# Side chains at the interface of a minibinder and an OsmC family protein

Our target was an OsmC family protein from Pseudomonadota.

Target sequence: MDIKVSWAGEALFIGESTTGHKVLMDGPSEGGGHDLGPRPMEMLLLGTGSCSCYDVLSILKKSRQDVVACEVEVSSKRAITEPKVFTNIHIHFKVTGIDLKERQVE

Starting minibinder: SNDPNAEIEVLEQRRRPDGSIFERLRIRAENQAAILFAIAHRFGGKNADVDLVFTPDGRTAIATVIIEPQ

Backbone model:
Amino acid sequence: MDIKVSWAGEALFIGESTTGHKVLMDGPSEGGGHDLGPRPMEMLLLGTGSCSCYDVLSILKKSRQDVVACEVEVSSKRAITEPKVFTNIHIHFKVTGIDLKERQVE
Amino acid sequence: SNDPNAEIEVLEQRRRPDGSIFERLRIRAENQAAILFAIAHRFGGKNADVDLVFTPDGRTAIATVIIEPQ
Repeated sequence: MDIKVSWAGEALFIGESTTGHKVLMDGPSEGGGHDLGPRPMEMLLLGTGSCSCYDVLSILKKSRQDVVACEVEVSSKRAITEPKVFTNIHIHFKVTGIDLKERQVE
Repeated sequence: SNDPNAEIEVLEQRRRPDGSIFERLRIRAENQAAILFAIAHRFGGKNADVDLVFTPDGRTAIATVIIEPQ
């Protein structure tokens, strides 16, 4: 898997996937952003959520279990000072299906 | 676990009167992304609420978790 992220001026970043799909990311307004795409940090949260749902669906498909819905909701807070890392993250995991078996972490 | 880049320590775990499970965890990893993936791996596929509080360096989090009964 090979990806590229390039700065495109101001607070803009262009990501390119392994298969050539492009994603535009933009920084917050106080950092020169213009709301032209998700924040770089939002891409991390979106990736985490989508990977979680994808993995769950793969497991349930192998077990021939039916999934009706898989959702992940995330809210967060970041530090006021640099580096503006996450200080708090709340995650709500939701899976709906028929006769689901409990997943265990071993 | 299947996340070689994160260490998870169970600090507390109990069943609540309504049948939900309460967990308190300490997660250590190289960065916040690794902690997030470890949480997603552990709780994906469950009906769960996870509240994370990070240390300033982002390499440790305390998770407070409620897992809903099925």

Every structure and outcome here was predicted by computation, and none was measured.

## The binder's loop and third strand

We began in a binder loop with Lys46 to Arg. The lysine only grazed the target's Phe93, Lys94 and Val95. Predicted binding stayed about the same, so the starting design remained our reference, the design to beat. Arginine brushed the same residues, suggesting that one long, positive side chain served as well as the other.

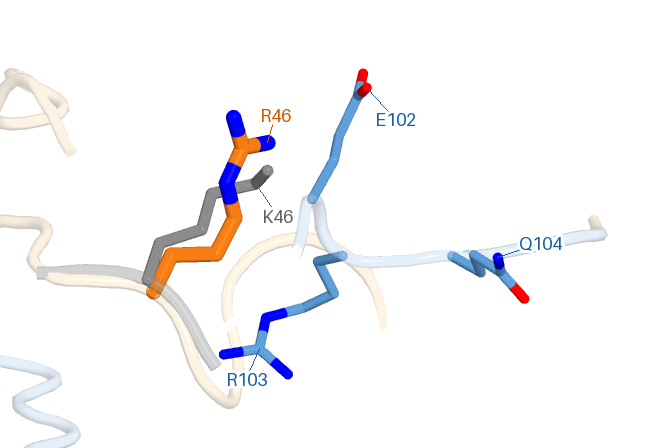
Binder Lys46 to Arg, with the old side chain in gray, the new one in orange, and target Glu102, Arg103 and Gln104 in blue. Only one of the repeated predictions is pictured each time, with dashes for its possible hydrogen bonds; some don't hold up in repeat predictions, and the text doesn't count them.

Next came Leu52 to Arg, in the binder's third strand. The leucine lay against target Ile89, and their backbones were hydrogen bonded. The predicted effect was strongly negative. No reliable bound arrangement emerged, plausibly because a charged group was a poor match for this hydrophobic spot.

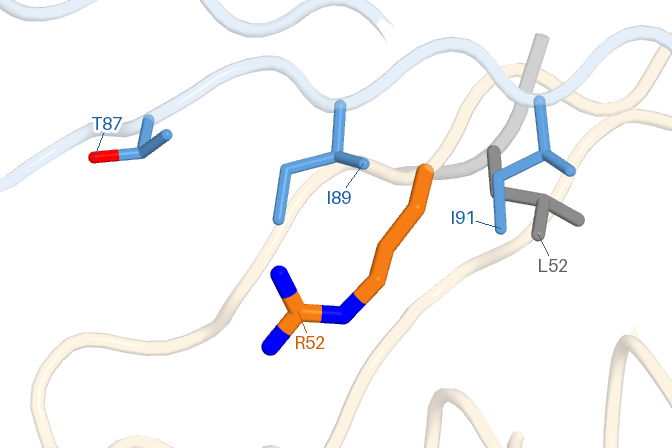
Binder Leu52 to Arg, with target Thr87, Ile89 and Ile91.

Along the same strand, one variant combined Asp49 to Val, Leu52 to Pro and Phe54 to Tyr. Asp49 had hydrogen bonded to target His90 and His92, Leu52 had paired with target Ile89, and Phe54 had paired with target Thr87 while touching Phe86 and Ile89. This variant was predicted to bind far more weakly, and its placement on the target was uncertain. Proline was a natural suspect, since it lacks the amide hydrogen used in strand pairing, but its effect was not isolated.

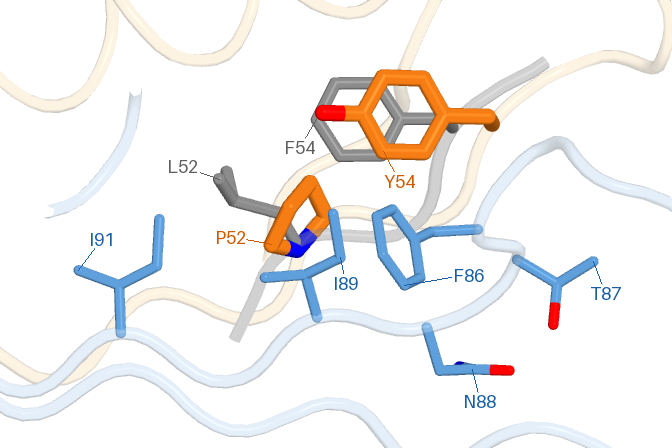
Binder Phe54 to Tyr and Leu52 to Pro, with target Phe86, Thr87, Asn88, Ile89 and Ile91.

## The binder's helix and the surface around target Ile89

In the binder's helix we had Phe37 to Tyr, where the ring had lightly touched target Gly47 and Thr48. The modelled interaction was essentially unchanged. Tyrosine made no lasting contact with the target, so this position seemed to contribute little in that design.

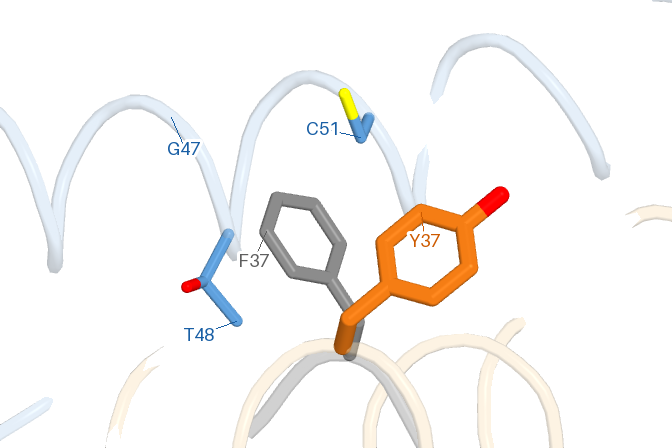
Binder Phe37 to Tyr, with target Gly47, Thr48 and Cys51.

What about its neighbor, Leu36 to Trp? This leucine rested against both Leu44 in a target helix and Ile89 in a target strand. The substitution was predicted to impair binding severely. The complex could not be modelled with confidence, and the bulky indole may have been too large for the space between helix and strand.

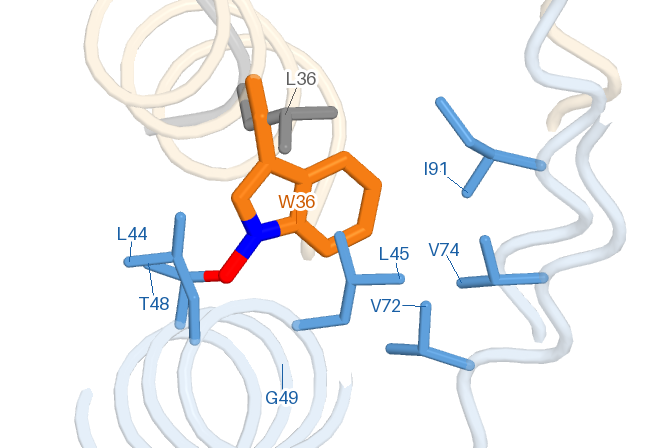
Binder Leu36 to Trp, with target residues including Leu44, Leu45, Thr48 and Ile91.

Then came Arg42 to Ile, Gly45 to Ala and Leu52 to Phe together. Binder Arg42 had no consistent target contact, Gly45 skimmed target Val56 and Val95, and Leu52 sat on target Ile89. The predicted effect was about neutral, and the variant was set aside. Ile42 and Ala45 behaved like their predecessors, while Phe52 kept the strand pairing, reached target Ile91 and bonded through its backbone to target Asn88. Binder Leu36 also met target Thr48, and binder Asp51 hydrogen bonded to Asn88. Position 52 apparently tolerated a larger hydrophobic group in this company, although the extra contacts brought no net gain.

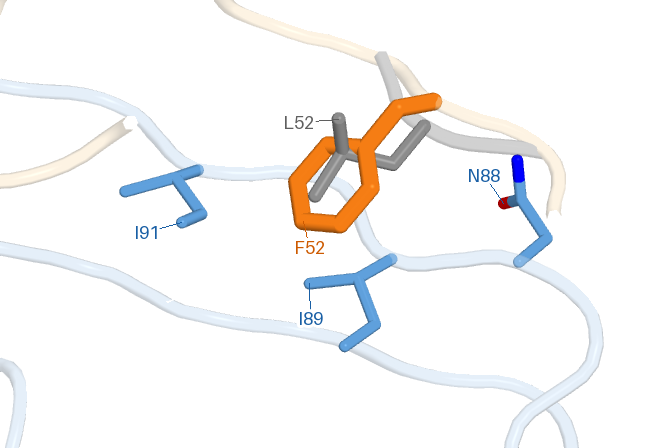
Binder Leu52 to Phe, with target Asn88, Ile89 and Ile91.

Back in the helix, Leu36 to Glu replaced the side chain bridging target Leu44 and Ile89. The modelled interaction got much weaker, with no trustworthy binding mode. Burying a carboxylate is costly, so together with tryptophan this suggested that the site needed both nonpolar character and moderate size.

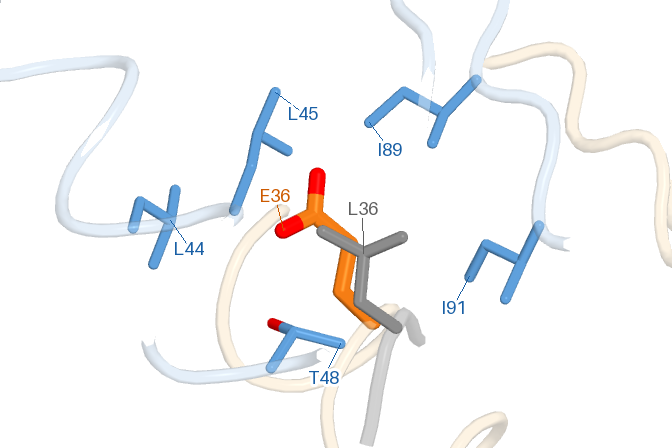
Binder Leu36 to Glu, with target Leu44, Leu45, Thr48, Ile89 and Ile91.

## Where the binder's helix meets its loop

Just beyond the helix came Gly44 to Ala. The glycine had made faint contact with target Ser52, Val56 and Phe93. This variant was predicted to bind more tightly and became the reference. Alanine itself only brushed target Ser52, Asp55, Val56 and Ile59. However, binder Leu36 and Ala40 now leaned on target Thr48, and the Ala40 backbone hydrogen bonded to target Ser52. The methyl group may have restricted the loop and helped seat the helix.

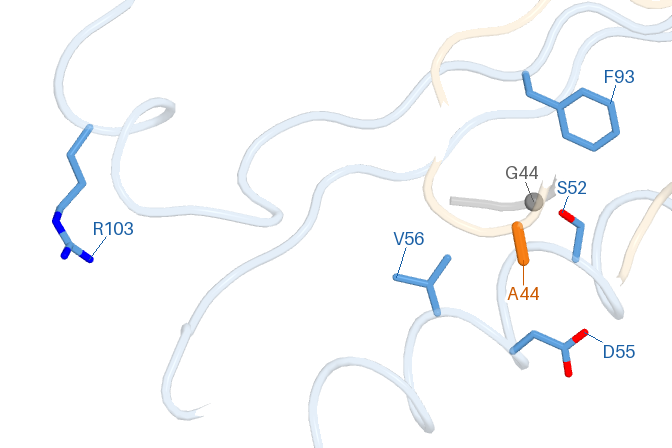
Binder Gly44 to Ala, with target Ser52, Asp55, Val56, Phe93 and Arg103.

With Ala44 carried forward, we came to Phe37 to Leu. In this reference the ring lay across target Leu44, Gly47, Thr48 and Cys51. Predicted binding hardly moved. Leucine retained only the Cys51 contact, and the contacts did not explain why losing the others cost so little.

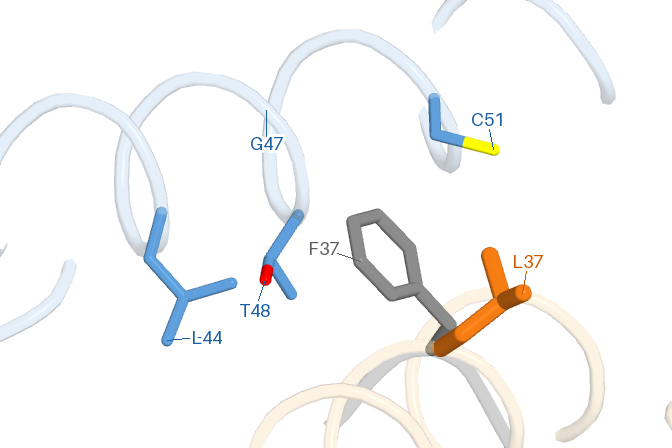
Binder Phe37 to Leu, with target Leu44, Gly47, Thr48 and Cys51.

Another variant joined Phe43 to Tyr, Ala44 to Gly and Val53 to Thr. Binder Phe43 had pressed against target Phe93, Ala44 had skimmed the target helix, and Val53 had grazed target Thr87 and Asn88. It was far inferior by the score. Tyr43 still met Phe93, Gly44 brushed target Ser52 and Phe93, and Thr53 hydrogen bonded to Asn88. Meanwhile, binder Leu36 lost target Thr48, and binder Ala40 lost Ser52. That fitted the idea that Ala44 seated the helix, though the other substitutions could have shared the blame.

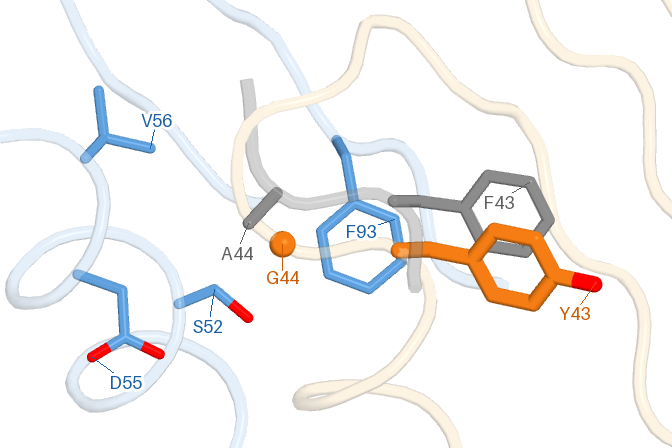
Binder Ala44 to Gly and Phe43 to Tyr, with target Ser52, Asp55, Val56 and Phe93.

Lys46 to Arg then reappeared on the Ala44 background, with the lysine still at the fringe of target Phe93, Lys94 and Val95. The predicted effect was negligible. Arginine added only a glancing contact with target Arg103, probably too little to matter.

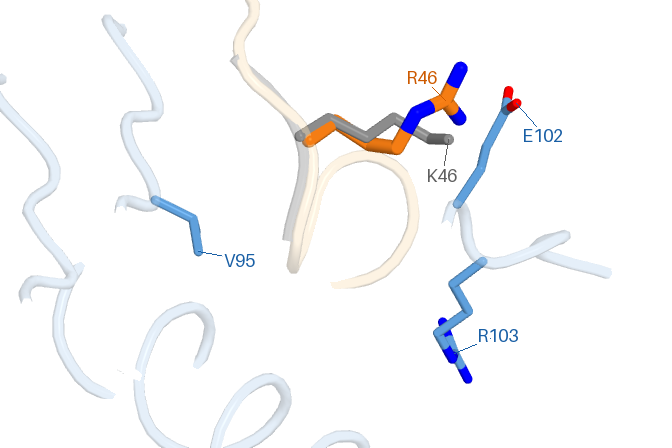
Binder Lys46 to Arg, with target Val95, Glu102 and Arg103.

## Around target His92 and Phe93

Ile39 to Phe changed a binder helix residue that nestled against target Phe93. The variant was about level with the reference by the score. The new ring scarcely reached Phe93, so close contact from this position appeared dispensable.

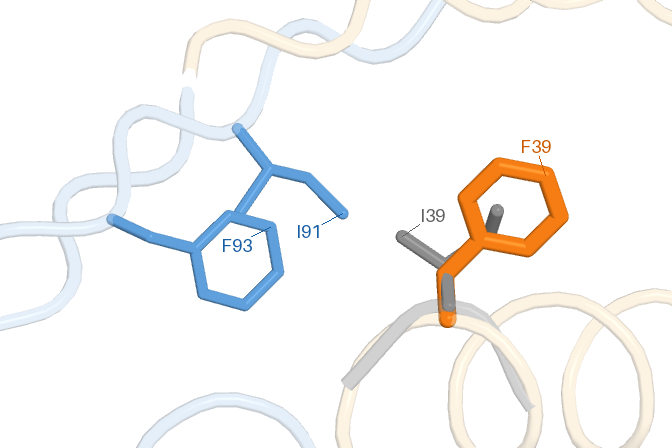
Binder Ile39 to Phe, with target Ile91 and Phe93.

On the third strand, Asp49 to Met replaced a residue that lay against target His90 and His92 and hydrogen bonded to both. The modelled interaction remained about as strong. Methionine touched both histidines without those bonds, suggesting that covering the rings could be enough. The reference still carried only Gly44 to Ala.

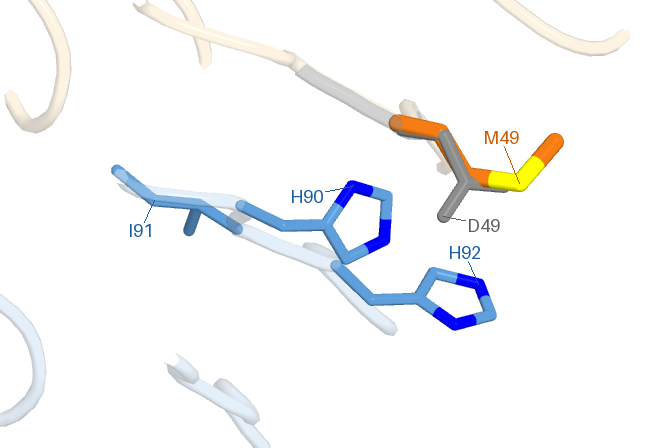
Binder Asp49 to Met, with target His90, Ile91 and His92.

Next, Ala40 to Gly, Lys46 to Val and Ala48 to Gly arrived together. Binder Ala40 had touched target Thr48 and Ser52, with a backbone hydrogen bond to the serine. Lys46 had grazed target Phe93 through Val95, and Ala48 had both touched Phe93 and paired with its backbone. The combination was predicted to improve binding, and all three substitutions entered the reference.

Both glycines kept those backbone bonds, and Gly48 added one to target His92. Val46 settled against Phe93, while binder Ile39 lost that contact. Farther away, binder Gln13 touched target Val105 and bonded to the Glu106 backbone, and binder Arg15 formed a salt bridge with target Glu102. Smaller side chains may have let the binder shift and engage its first strand, but no single substitution could take the credit.

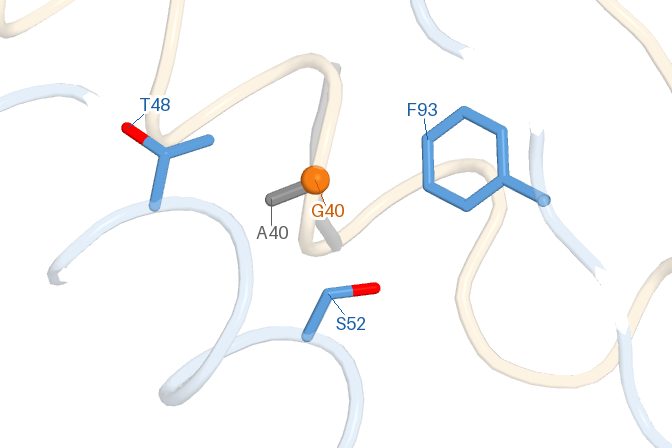
Binder Ala40 to Gly, with target Thr48, Ser52 and Phe93.

## The paired strands and the adjoining loop

On this reference, Leu52 to His altered the binder residue that paired with and rested on target Ile89. The predicted effect was negative. Histidine kept the pairing, added a hydrogen bond to the Ile89 backbone and reached target Ile91. Binder Asp51 gained a bond to target His90, while binder Gln13 lost its bond to target Glu106. Taking a polar ring out of water perhaps cost more than the new contacts repaid.

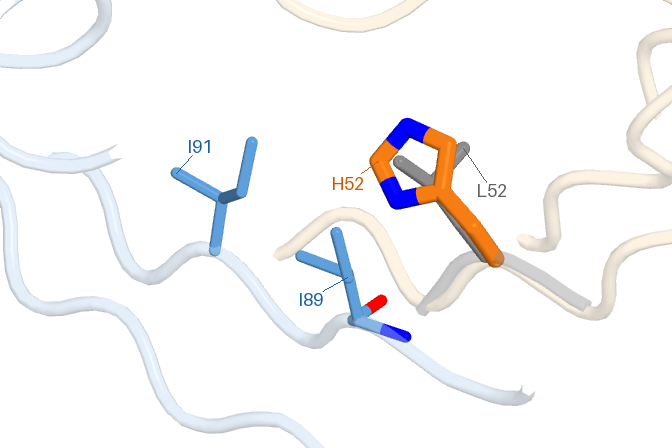
Binder Leu52 to His, with target Ile89 and Ile91.

And Val50 to Lys? The binder's valine had paired with the backbone of target Ile91 and leaned on Phe93. This variant was predicted to bind much more weakly. The pairing survived, the Lys50 backbone bonded to target His90, and binder Asn47 met target Lys94. But the contact from position 50 to Phe93 vanished, as did the links from binder Gln13 and Arg15 to target Val105, Glu106 and Glu102. A charge in this hydrophobic patch likely disturbed the wider fit.

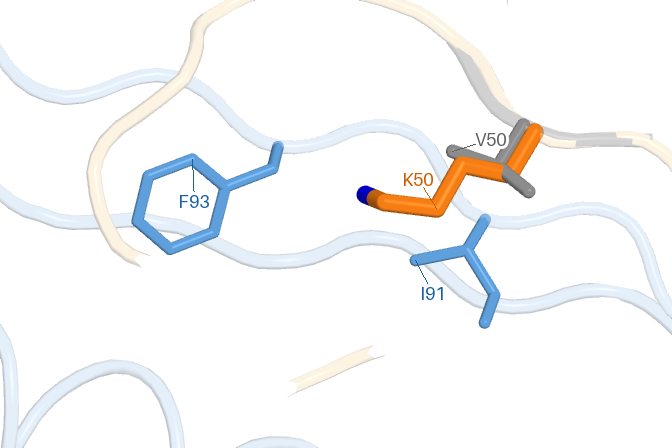
Binder Val50 to Lys, with target Ile91 and Phe93.

In the loop, Gly45 to Trp replaced a residue in light contact with target Val56 and Val95. The modelled interaction got weaker. Tryptophan spread over target Ile59, Leu60, Leu100 and Arg103, and binder Arg42 no longer sat near the like charge of Arg103. Yet binder Val46 lost its hold on target Phe93. Since alanine had been tolerated here in an earlier combination, the indole's bulk may have displaced the loop.

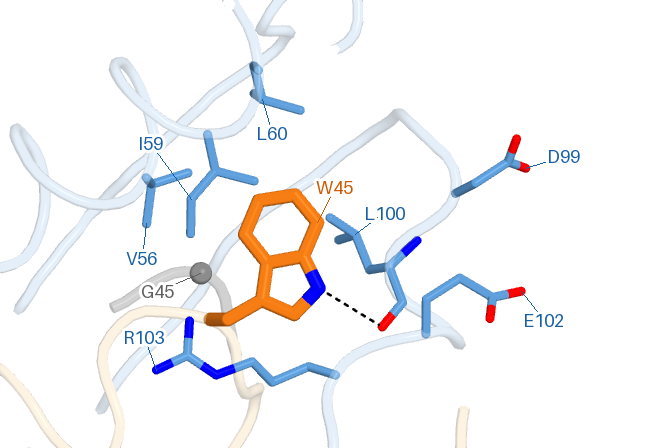
Binder Gly45 to Trp, with target residues including Val56, Ile59, Leu60, Leu100 and Arg103.

A further variant combined Gly40 to His, Asp49 to Leu and Val50 to Ser. Binder Gly40 had bonded through its backbone to target Ser52, Asp49 had engaged target His90 and His92, and Val50 had met target Ile91 and Phe93. It was predicted to impair binding greatly, and no dependable complex emerged. Histidine might have crowded the target helix, and serine might have left Phe93 poorly covered, but the three effects could not be separated.

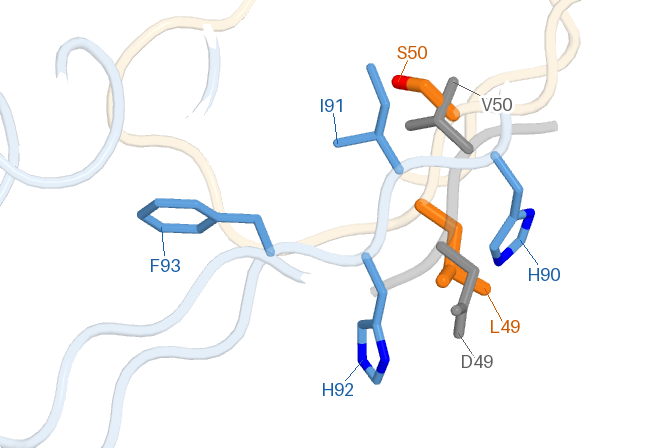
Binder Asp49 to Leu and Val50 to Ser, with target His90, Ile91, His92 and Phe93.

Asn47 to Tyr changed a binder loop residue that hydrogen bonded to the backbone of target Val95. The variant was inferior by the score. Tyrosine lay against target His92, Lys94 and Thr96, but the Val95 bond was gone, along with the bond from binder Gln13 to target Glu106. The added surface apparently did not replace a well-placed polar contact.

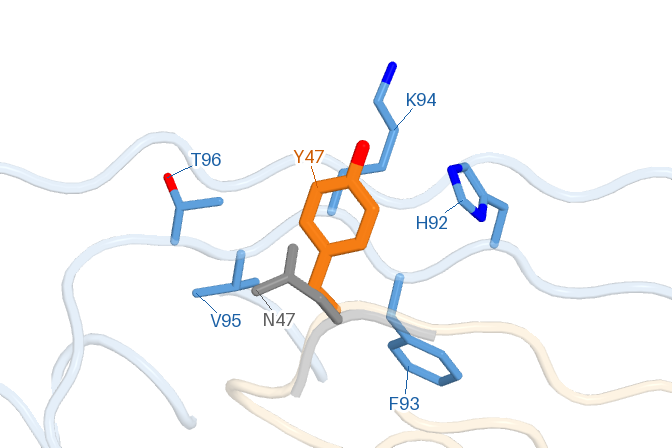
Binder Asn47 to Tyr, with target His92, Phe93, Lys94, Val95 and Thr96.

## The interface as a whole

The best design carried Ala40 to Gly, Gly44 to Ala, Lys46 to Val and Ala48 to Gly, and it was predicted to bind far more tightly than the start.

Final minibinder: SNDPNAEIEVLEQRRRPDGSIFERLRIRAENQAAILFAIGHRFAGVNGDVDLVFTPDGRTAIATVIIEPQ

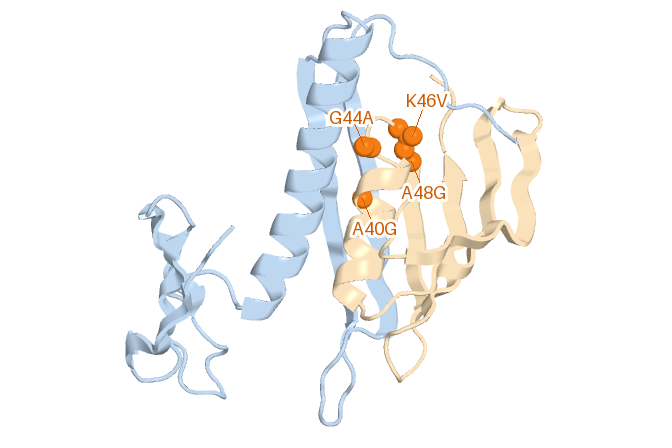
The whole final complex, with the target in pale blue, the binder in pale orange and the side chains that differ from the start as orange spheres.

So what did this target want? The predictions favored a binder strand whose positions 48, 50, 52 and 54 paired with target Phe93, Ile91, Ile89 and Thr87. They favored hydrophobic side chains at binder positions 50 and 52, and a medium-sized nonpolar one at 36, between target Leu44 and Ile89. Binder Phe54 and Phe43 supplied aromatic contacts, though neither was varied alone.

Around the binder's loop, the predictions preferred alanine at 44, a small residue at 45 and a hydrogen-bonding asparagine at 47. Gly40, Val46 and Gly48 were favored as a set, which came with new contacts from binder Gln13 and Arg15. Positions 37, 39 and 49 tolerated the replacements tried singly.

The predictions argued against charge at binder positions 36, 50 and 52, histidine at 52, tryptophan at 36 or 45, tyrosine at 47, and probably proline in the paired strand. Extra contacts from a larger side chain did not by themselves make the modelled interaction stronger.